Target, the POTRA domain of cell division protein DivIB from Pediococcus pentosaceus: SRVQKFSVSGNKRVSTAKILKNVSIKKNDVILTSIFKEGKFENNLLKKNTDIKDATVSISWSGKVKIKVKEN

Starting antibody Fv: VH: QVQLVQSGAEVKKPGASVKVSCKASGYTFTEYNINWMRQAPGQGLEWMGWIRPRRGETTYADKFQGRVTFTLDTSISTAYMELSRLRSDDTAVYYCARIDEDLGAFAYWGQGTLVTVSS VL: DVVMTQSPLSLPVTLGQPASISCRSSQSLVNSYGYIFLHWYLQKPGQSPQLLIYLVSNRASGVPDRFSGSGSGTDFTLKISRVEAEDVGVYYCMQNVESRYTFGQGTKLEIK

The predicted pose of the binder on its target:
Amino acid sequence: SRVQKFSVSGNKRVSTAKILKNVSIKKNDVILTSIFKEGKFENNLLKKNTDIKDATVSISWSGKVKIKVKEN
Amino acid sequence: QVQLVQSGAEVKKPGASVKVSCKASGYTFTEYNINWMRQAPGQGLEWMGWIRPRRGETTYADKFQGRVTFTLDTSISTAYMELSRLRSDDTAVYYCARIDEDLGAFAYWGQGTLVTVSS
Amino acid sequence: DVVMTQSPLSLPVTLGQPASISCRSSQSLVNSYGYIFLHWYLQKPGQSPQLLIYLVSNRASGVPDRFSGSGSGTDFTLKISRVEAEDVGVYYCMQNVESRYTFGQGTKLEIK
Repeated sequence: SRVQKFSVSGNKRVSTAKILKNVSIKKNDVILTSIFKEGKFENNLLKKNTDIKDATVSISWSGKVKIKVKEN
Repeated sequence: QVQLVQSGAEVKKPGASVKVSCKASGYTFTEYNINWMRQAPGQGLEWMGWIRPRRGETTYADKFQGRVTFTLDTSISTAYMELSRLRSDDTAVYYCARIDEDLGAFAYWGQGTLVTVSS
Repeated sequence: DVVMTQSPLSLPVTLGQPASISCRSSQSLVNSYGYIFLHWYLQKPGQSPQLLIYLVSNRASGVPDRFSGSGSGTDFTLKISRVEAEDVGVYYCMQNVESRYTFGQGTKLEIK
């Protein structure tokens, strides 16, 4: 019932570390409060990273977070 | 304050289409799904589906698959529901609604839009 | 899809008396992480539905404490300890345990 792991893809110039910092999802975050916030997390990435054109954040009930980005 | 304001009542003939709008305010439109429900006169609520504003991803209830289309205009924070090949049993009040992320439930509802289908 | 079944569908009640509404689901509403995605809405005459109870037993803001929810698994109950005139309307249970949501048929509460 908590965030367990992350998968980041589609980035070439923006580091994985920077994406994870700016998405504002942390390991052990409660899944319930996170699952309805996928759009908010996507917007966080777009606001903080002008090099990111589009972002998709998917949170599963198993605690897996997938982050896919498209760079400018 | 979160607010969902819908377009006005519509009268349509069988076989036509109707497009209902839902204008959102008080929050960042692209962060939350818009859900659509309907309620025929004297009947219960039916969930029709949702649309995710950022990517336009949709999920439709099986009953409406093939006849309903959800769309968006993010520049004016507005969602649309279009129902085609209307029948008299599509006469209903149509609602848009949004989940409150902390409650996990529909805390925010539009005022409803009556669509009457008659010959 | 998960089928939600309410009983009774019509509930005439004397002012000041208790009322109880049952909601049963065709499958468990408990997800693999222990959350139960069952909610109750009240639709007063001429109004949009309003959230009454979320996640089985939590009252939405402004909902009087005479309303309570309970249940687990597939069987859920909404109780009103003392019915007031403003409680008239149609009560719906709803599940959103996964991506496809369903409502019960509704229970019309009216003062006899």

Residues are numbered sequentially along each chain, not by an antibody scheme, and binder residues carry VH or VL. Every structure and outcome here reflects a computed view of the interface rather than a measurement.

The site has a hydrophobic side, where target Leu32, Phe36 and Trp61 meet CDR-L1 and CDR-H3. On its polar side, the VH loops reach a helix bearing target Lys40, Glu42 and Asn43, and a strand running from Asp54 to Thr56. The starting design is the first baseline.

## Trial 1: VH Arg54Asn, VH Arg55Leu, VL Tyr33Trp

In CDR-H2, VH Arg54 and Arg55 form salt bridges with target Glu42 and Asp54, respectively. VL Tyr33, in CDR-L1, lies against target Ser1, Trp61 and Ser62. After these mutations, the binder is predicted to hold the target more loosely than the baseline does. No reliable pose emerges. Losing both salt bridges may be responsible, but the mutations are not separated.

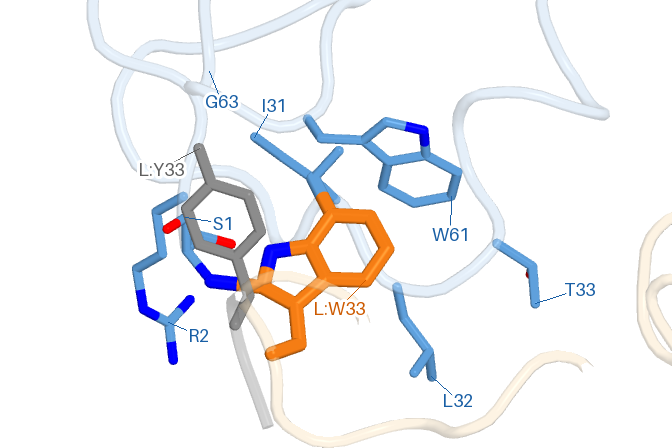
VL Tyr33Trp near target Ser1, Leu32 and Trp61, with the old side chain gray, the new one orange and target residues blue. These views use one predicted model apiece and draw its polar contacts as dashes; the discussion ignores those that don't recur across predictions.

## Trial 2: VH Glu101Asp, Asp102Thr, Leu103Asn

In CDR-H3, VH Glu101 rests on target Phe36 and Lys37 and pairs with Lys40. VH Asp102 grazes target Lys37, and VH Leu103 has no stable contact. Following these mutations, predicted binding is much stronger, and this becomes the baseline.

VH Asp101 keeps the glutamate's contacts, while VH Thr102 and Asn103 brush target Phe36. VH Tyr32 gains contact with target Lys40, though some contacts go, including the salt bridge from VH Arg52 to target Glu38. The loop may fit better, but no single mutation can take the credit.

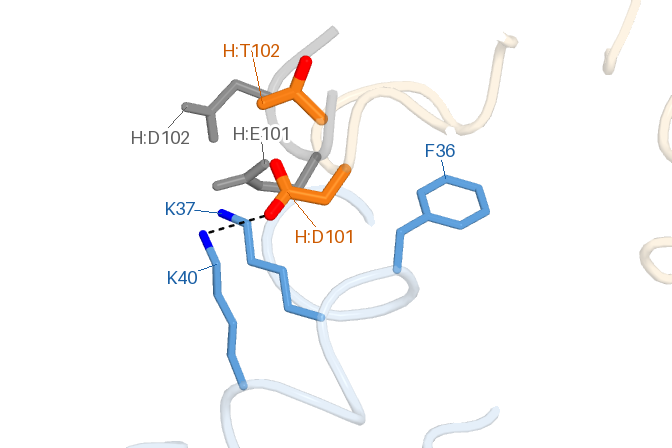
VH Glu101Asp and Asp102Thr beside target Phe36, Lys37 and Lys40.

## Trial 3: VH Ile99Pro, VH Asp101Leu, VL Phe37Tyr

VH Ile99 contacts target Phe36, VH Asp101 pairs with target Lys40, and VL Phe37 meets target Trp61. This form is modelled to grip the target far less tightly, and it cannot be placed with confidence. Leucine cannot keep the salt bridge and proline may distort CDR-H3, so either could contribute.

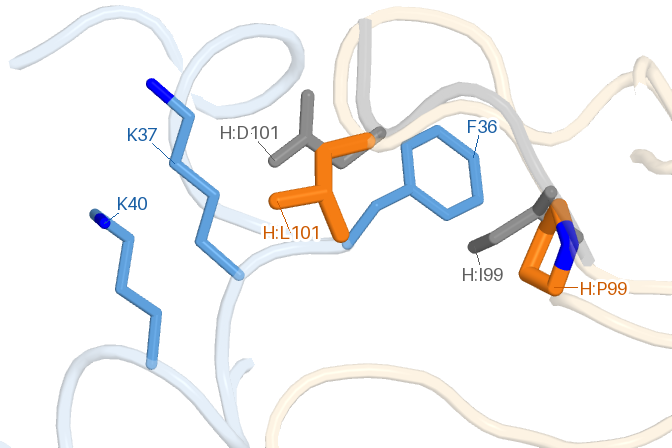
VH Asp101Leu and Ile99Pro with target Phe36, Lys37 and Lys40.

## Trial 4: VL Leu29Pro

VL Leu29 sits in CDR-L1 without a lasting target contact. Following this mutation, the binder is expected to bind less tightly. Proline also stays off the target, and gains elsewhere, such as VL Asn31 against target Trp61, do not explain the loss.

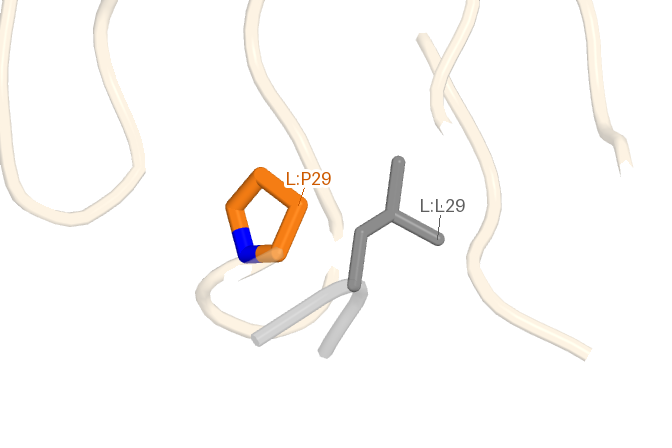
VL Leu29Pro, with no target residue close enough to draw.

## Trial 5: VH Arg55Asp

In this baseline, VH Arg55 forms a salt bridge with target Glu42 and a hydrogen bond to the backbone of target Ala55. Against the baseline, the variant loses heavily on predicted affinity and has no dependable pose. Aspartate is probably repelled by target Glu42 and Asp54.

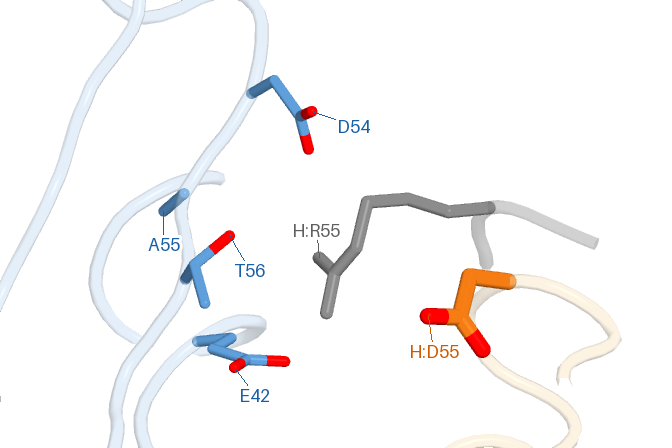
VH Arg55Asp near target Glu42, Asp54, Ala55 and Thr56.

## Trial 6: VH Arg55Tyr

The same arginine, linking target Glu42 and Ala55, becomes a neutral aromatic. After this mutation, the modelled hold is looser than the baseline's. Tyrosine keeps the backbone hydrogen bond and lies against target Asp54 and Ala55, but forms no salt bridge. Together with the aspartate result, this suggests that the acidic patch favors a positive charge.

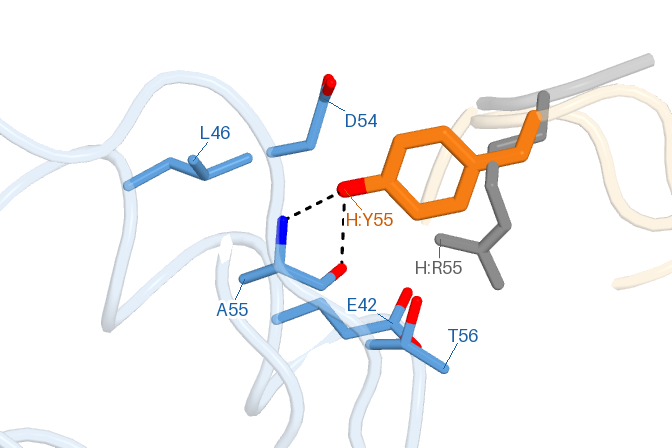
VH Arg55Tyr among target Glu42, Leu46, Asp54 and Ala55.

## Trial 7: VH Thr30Val, VH Asn103Asp, VL Tyr35Gly

VH Thr30 and Asn103 lightly touch target Asn43 and Phe36, respectively, while VL Tyr35 covers target Leu32 and Trp61. Following these mutations, computed binding is much weaker, and the pose is uncertain. Stripping a ring from the hydrophobic patch is a plausible cause, though it is not isolated here.

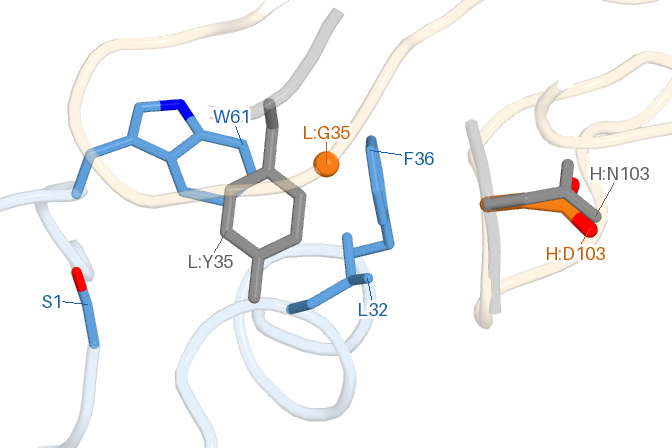
VL Tyr35Gly and VH Asn103Asp with target Leu32, Phe36 and Trp61.

## Trial 8: VL Asn96Met

VL Asn96, in CDR-L3, makes no consistent target contact. The methionine form is predicted to grip the target more tightly and becomes the baseline. VL Met96 reaches target Phe36, VL Phe37 gains target Leu32, and VH Asp101 adds a backbone hydrogen bond to target Lys37. The longer, nonpolar side chain probably fills space beside the target's ring.

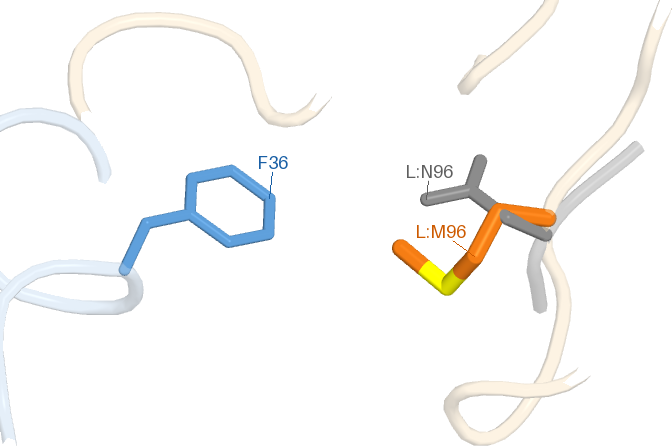
VL Asn96Met beside target Phe36.

## Trial 9: VL Tyr35Asp

VL Tyr35, in CDR-L1, lies across target Leu32 and Trp61. Following this mutation, the binder is expected to bind far less tightly. No convincing pose is found. A short, charged side chain is likely a poor partner for these hydrophobic residues.

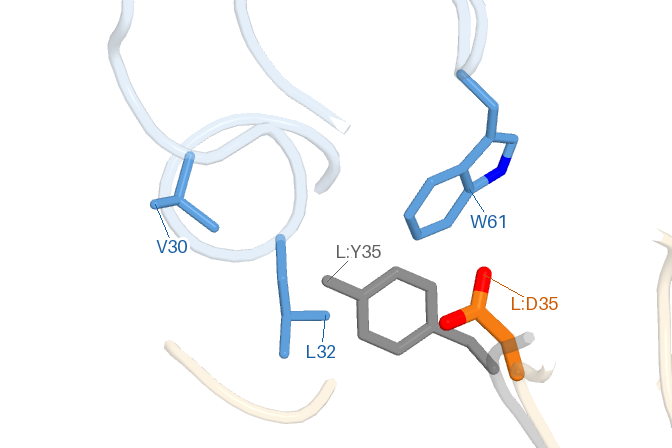
VL Tyr35Asp, laid onto the baseline pose, near target Val30, Leu32 and Trp61.

## Trial 10: VL Leu29Pro

VL Leu29 still has no regular target contact in the baseline carrying VL Met96. Against that baseline, the proline variant roughly ties on predicted affinity and is not kept. Proline stays off the target, while VH Arg54 gains links to target Asp54 and Ala55. The contacts do not explain why the earlier penalty disappears.

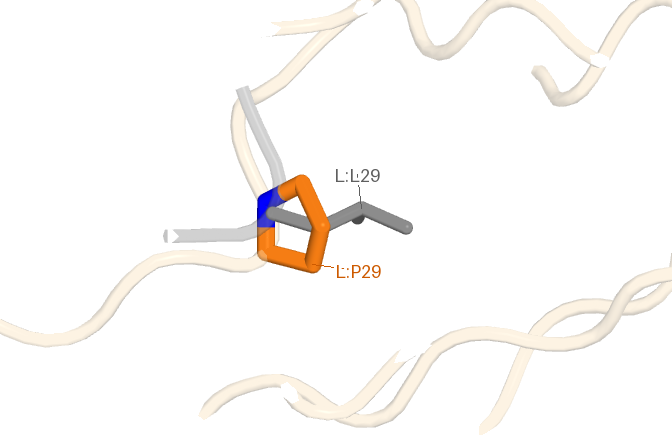
VL Leu29Pro, with no target residue within drawing range.

## Trial 11: VH Thr28Ser, VH Glu31Thr, VL Asn31Val

In CDR-H1, VH Glu31 lies along target Gly39, Lys40 and Asn43, hydrogen bonding to the last. VH Thr28 skims target Asn43, and VL Asn31 skims target Trp61. After these mutations, the binder is predicted to hold on more loosely than the baseline.

VH Thr31 keeps the hydrogen bond but packs only against target Lys40, and VH Arg55 loses its bond to target Ala55. Reduced coverage of the helix may outweigh new hydrogen bonds elsewhere, although any of the three mutations could contribute.

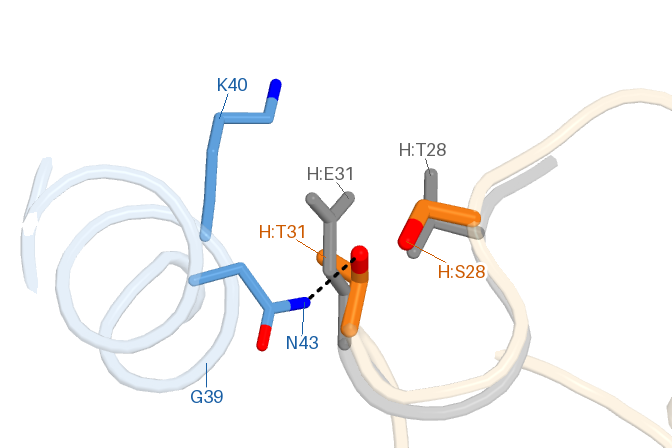
VH Glu31Thr and Thr28Ser by target Gly39, Lys40 and Asn43.

## Trial 12: VH Tyr32Trp

VH Tyr32, in CDR-H1, rests against target Lys40 and hydrogen bonds to it. The tryptophan form has a weaker predicted grip. The new ring only grazes target Phe36 and Lys37, and VH Asp101 loses contacts that include its salt bridge to target Lys40. The bulkier ring, lacking a hydroxyl, seems to upset the network around that lysine.

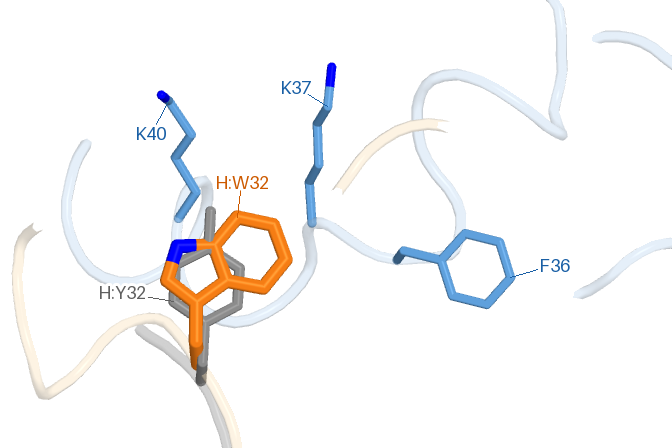
VH Tyr32Trp near target Phe36, Lys37 and Lys40.

## Trial 13: VL Asn31Ser, Tyr35Asn, Phe37Trp

VL Asn31 brushes target Trp61. VL Tyr35 and Phe37 both cover target Leu32 and Trp61, and VL Phe37 also meets target Phe36. Following these mutations, modelled binding is much weaker.

The pose shifts: VL Ser31 has no stable contact, VL Asn35 scarcely reaches target Leu32, and VL Trp37 retains only target Trp61. Together, the changes probably leave the hydrophobic patch poorly covered.

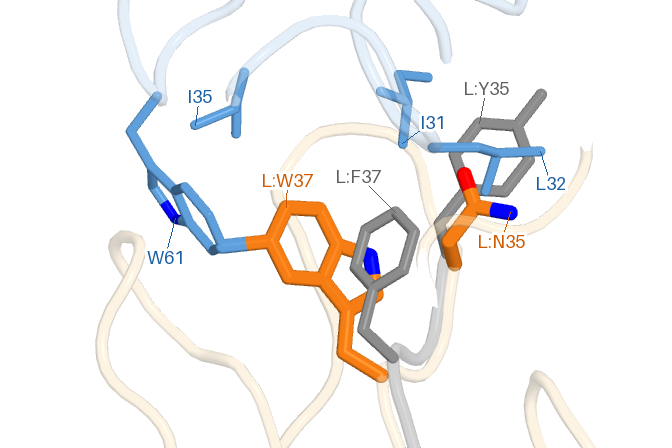
VL Phe37Trp and Tyr35Asn near target Leu32, Ile35 and Trp61, with the old binder laid onto the new pose.

## Trial 14: VH Arg52Tyr

VH Arg52, in CDR-H2, makes only marginal contact with target Glu38. Following this mutation, the binder is expected to bind more tightly, and it becomes the baseline. Tyrosine hydrogen bonds to target Glu42. A well-placed hydroxyl seems to be worth more here than a loosely engaged charge.

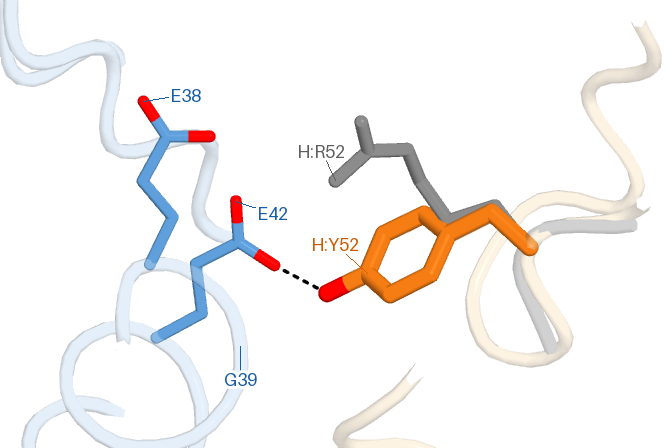
VH Arg52Tyr with target Glu38, Gly39 and Glu42.

## Trial 15: VH Arg54Ser

VH Arg54 stretches along target Glu42, Asn43 and Leu46, with a salt bridge to Glu42 and a hydrogen bond to the target's Gly39 backbone. Against the baseline, the serine variant loses by a wide margin on computed affinity.

Serine manages only a hydrogen bond to target Glu42. VH Tyr52 trades that partner for target Glu38 and Gly39, and VH Arg55 loses its hydrogen bonds to the strand. Arginine's reach and charge probably anchor the whole loop.

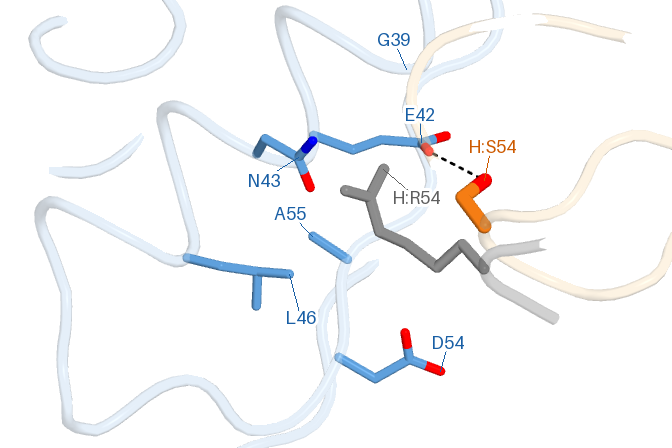
VH Arg54Ser beside target Gly39, Glu42, Asn43 and Leu46.

## Trial 16: VH Asn103Trp

VH Asn103, in CDR-H3, just reaches target Phe36. After this mutation, the predicted hold is far looser than the baseline's. Tryptophan may be too large for the space, but there is no trustworthy pose to confirm this.

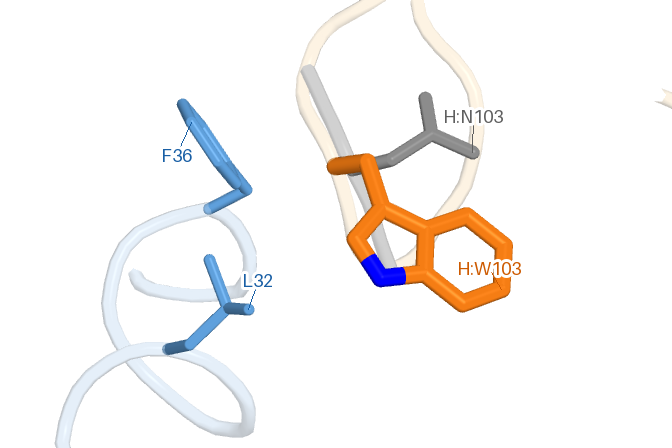
VH Asn103Trp, laid onto the baseline pose, near target Leu32 and Phe36.

## The resulting design

The best design carries VH Arg52Tyr, Glu101Asp, Asp102Thr and Leu103Asn together with VL Asn96Met. Its interface is confidently modelled, and it is predicted to bind far more tightly than the start.

Final sequences: VH: QVQLVQSGAEVKKPGASVKVSCKASGYTFTEYNINWMRQAPGQGLEWMGWIYPRRGETTYADKFQGRVTFTLDTSISTAYMELSRLRSDDTAVYYCARIDDTNGAFAYWGQGTLVTVSS VL: DVVMTQSPLSLPVTLGQPASISCRSSQSLVNSYGYIFLHWYLQKPGQSPQLLIYLVSNRASGVPDRFSGSGSGTDFTLKISRVEAEDVGVYYCMQMVESRYTFGQGTKLEIK

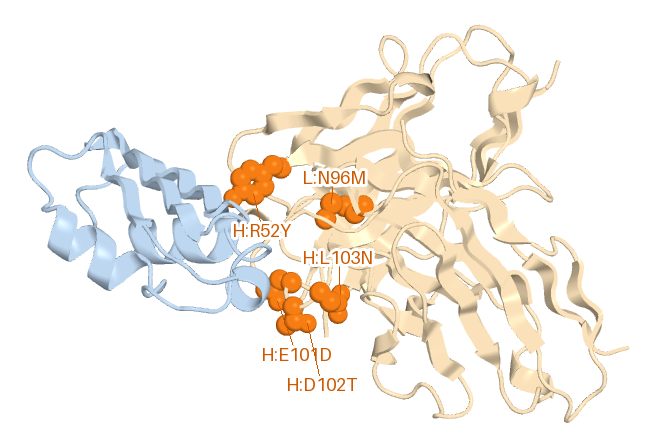
The whole final complex, with the target pale blue, the binder pale orange and side chains that differ from the start as orange spheres.

At target Glu42 and the neighboring strand, the predictions favor long, positive side chains at VH 54 and 55, supported by a tyrosine hydroxyl at VH 52. Around target Lys40, they favor VH Asp101 for the salt bridge, VH Tyr32 for a hydrogen bond and VH Glu31 along the helix. Over target Leu32, Phe36 and Trp61, the favored design places aromatic rings at VL 33, 35 and 37, with nonpolar VH Ile99 and VL Met96 against Phe36. The evidence for VH 31, 99 and 101 and for VL 33 and 37 rests on contacts and combined mutations only.

The predictions disfavor removing the charge at VH 54 or 55, placing a small or charged residue at VL 35, and introducing tryptophan at VH 32 or 103.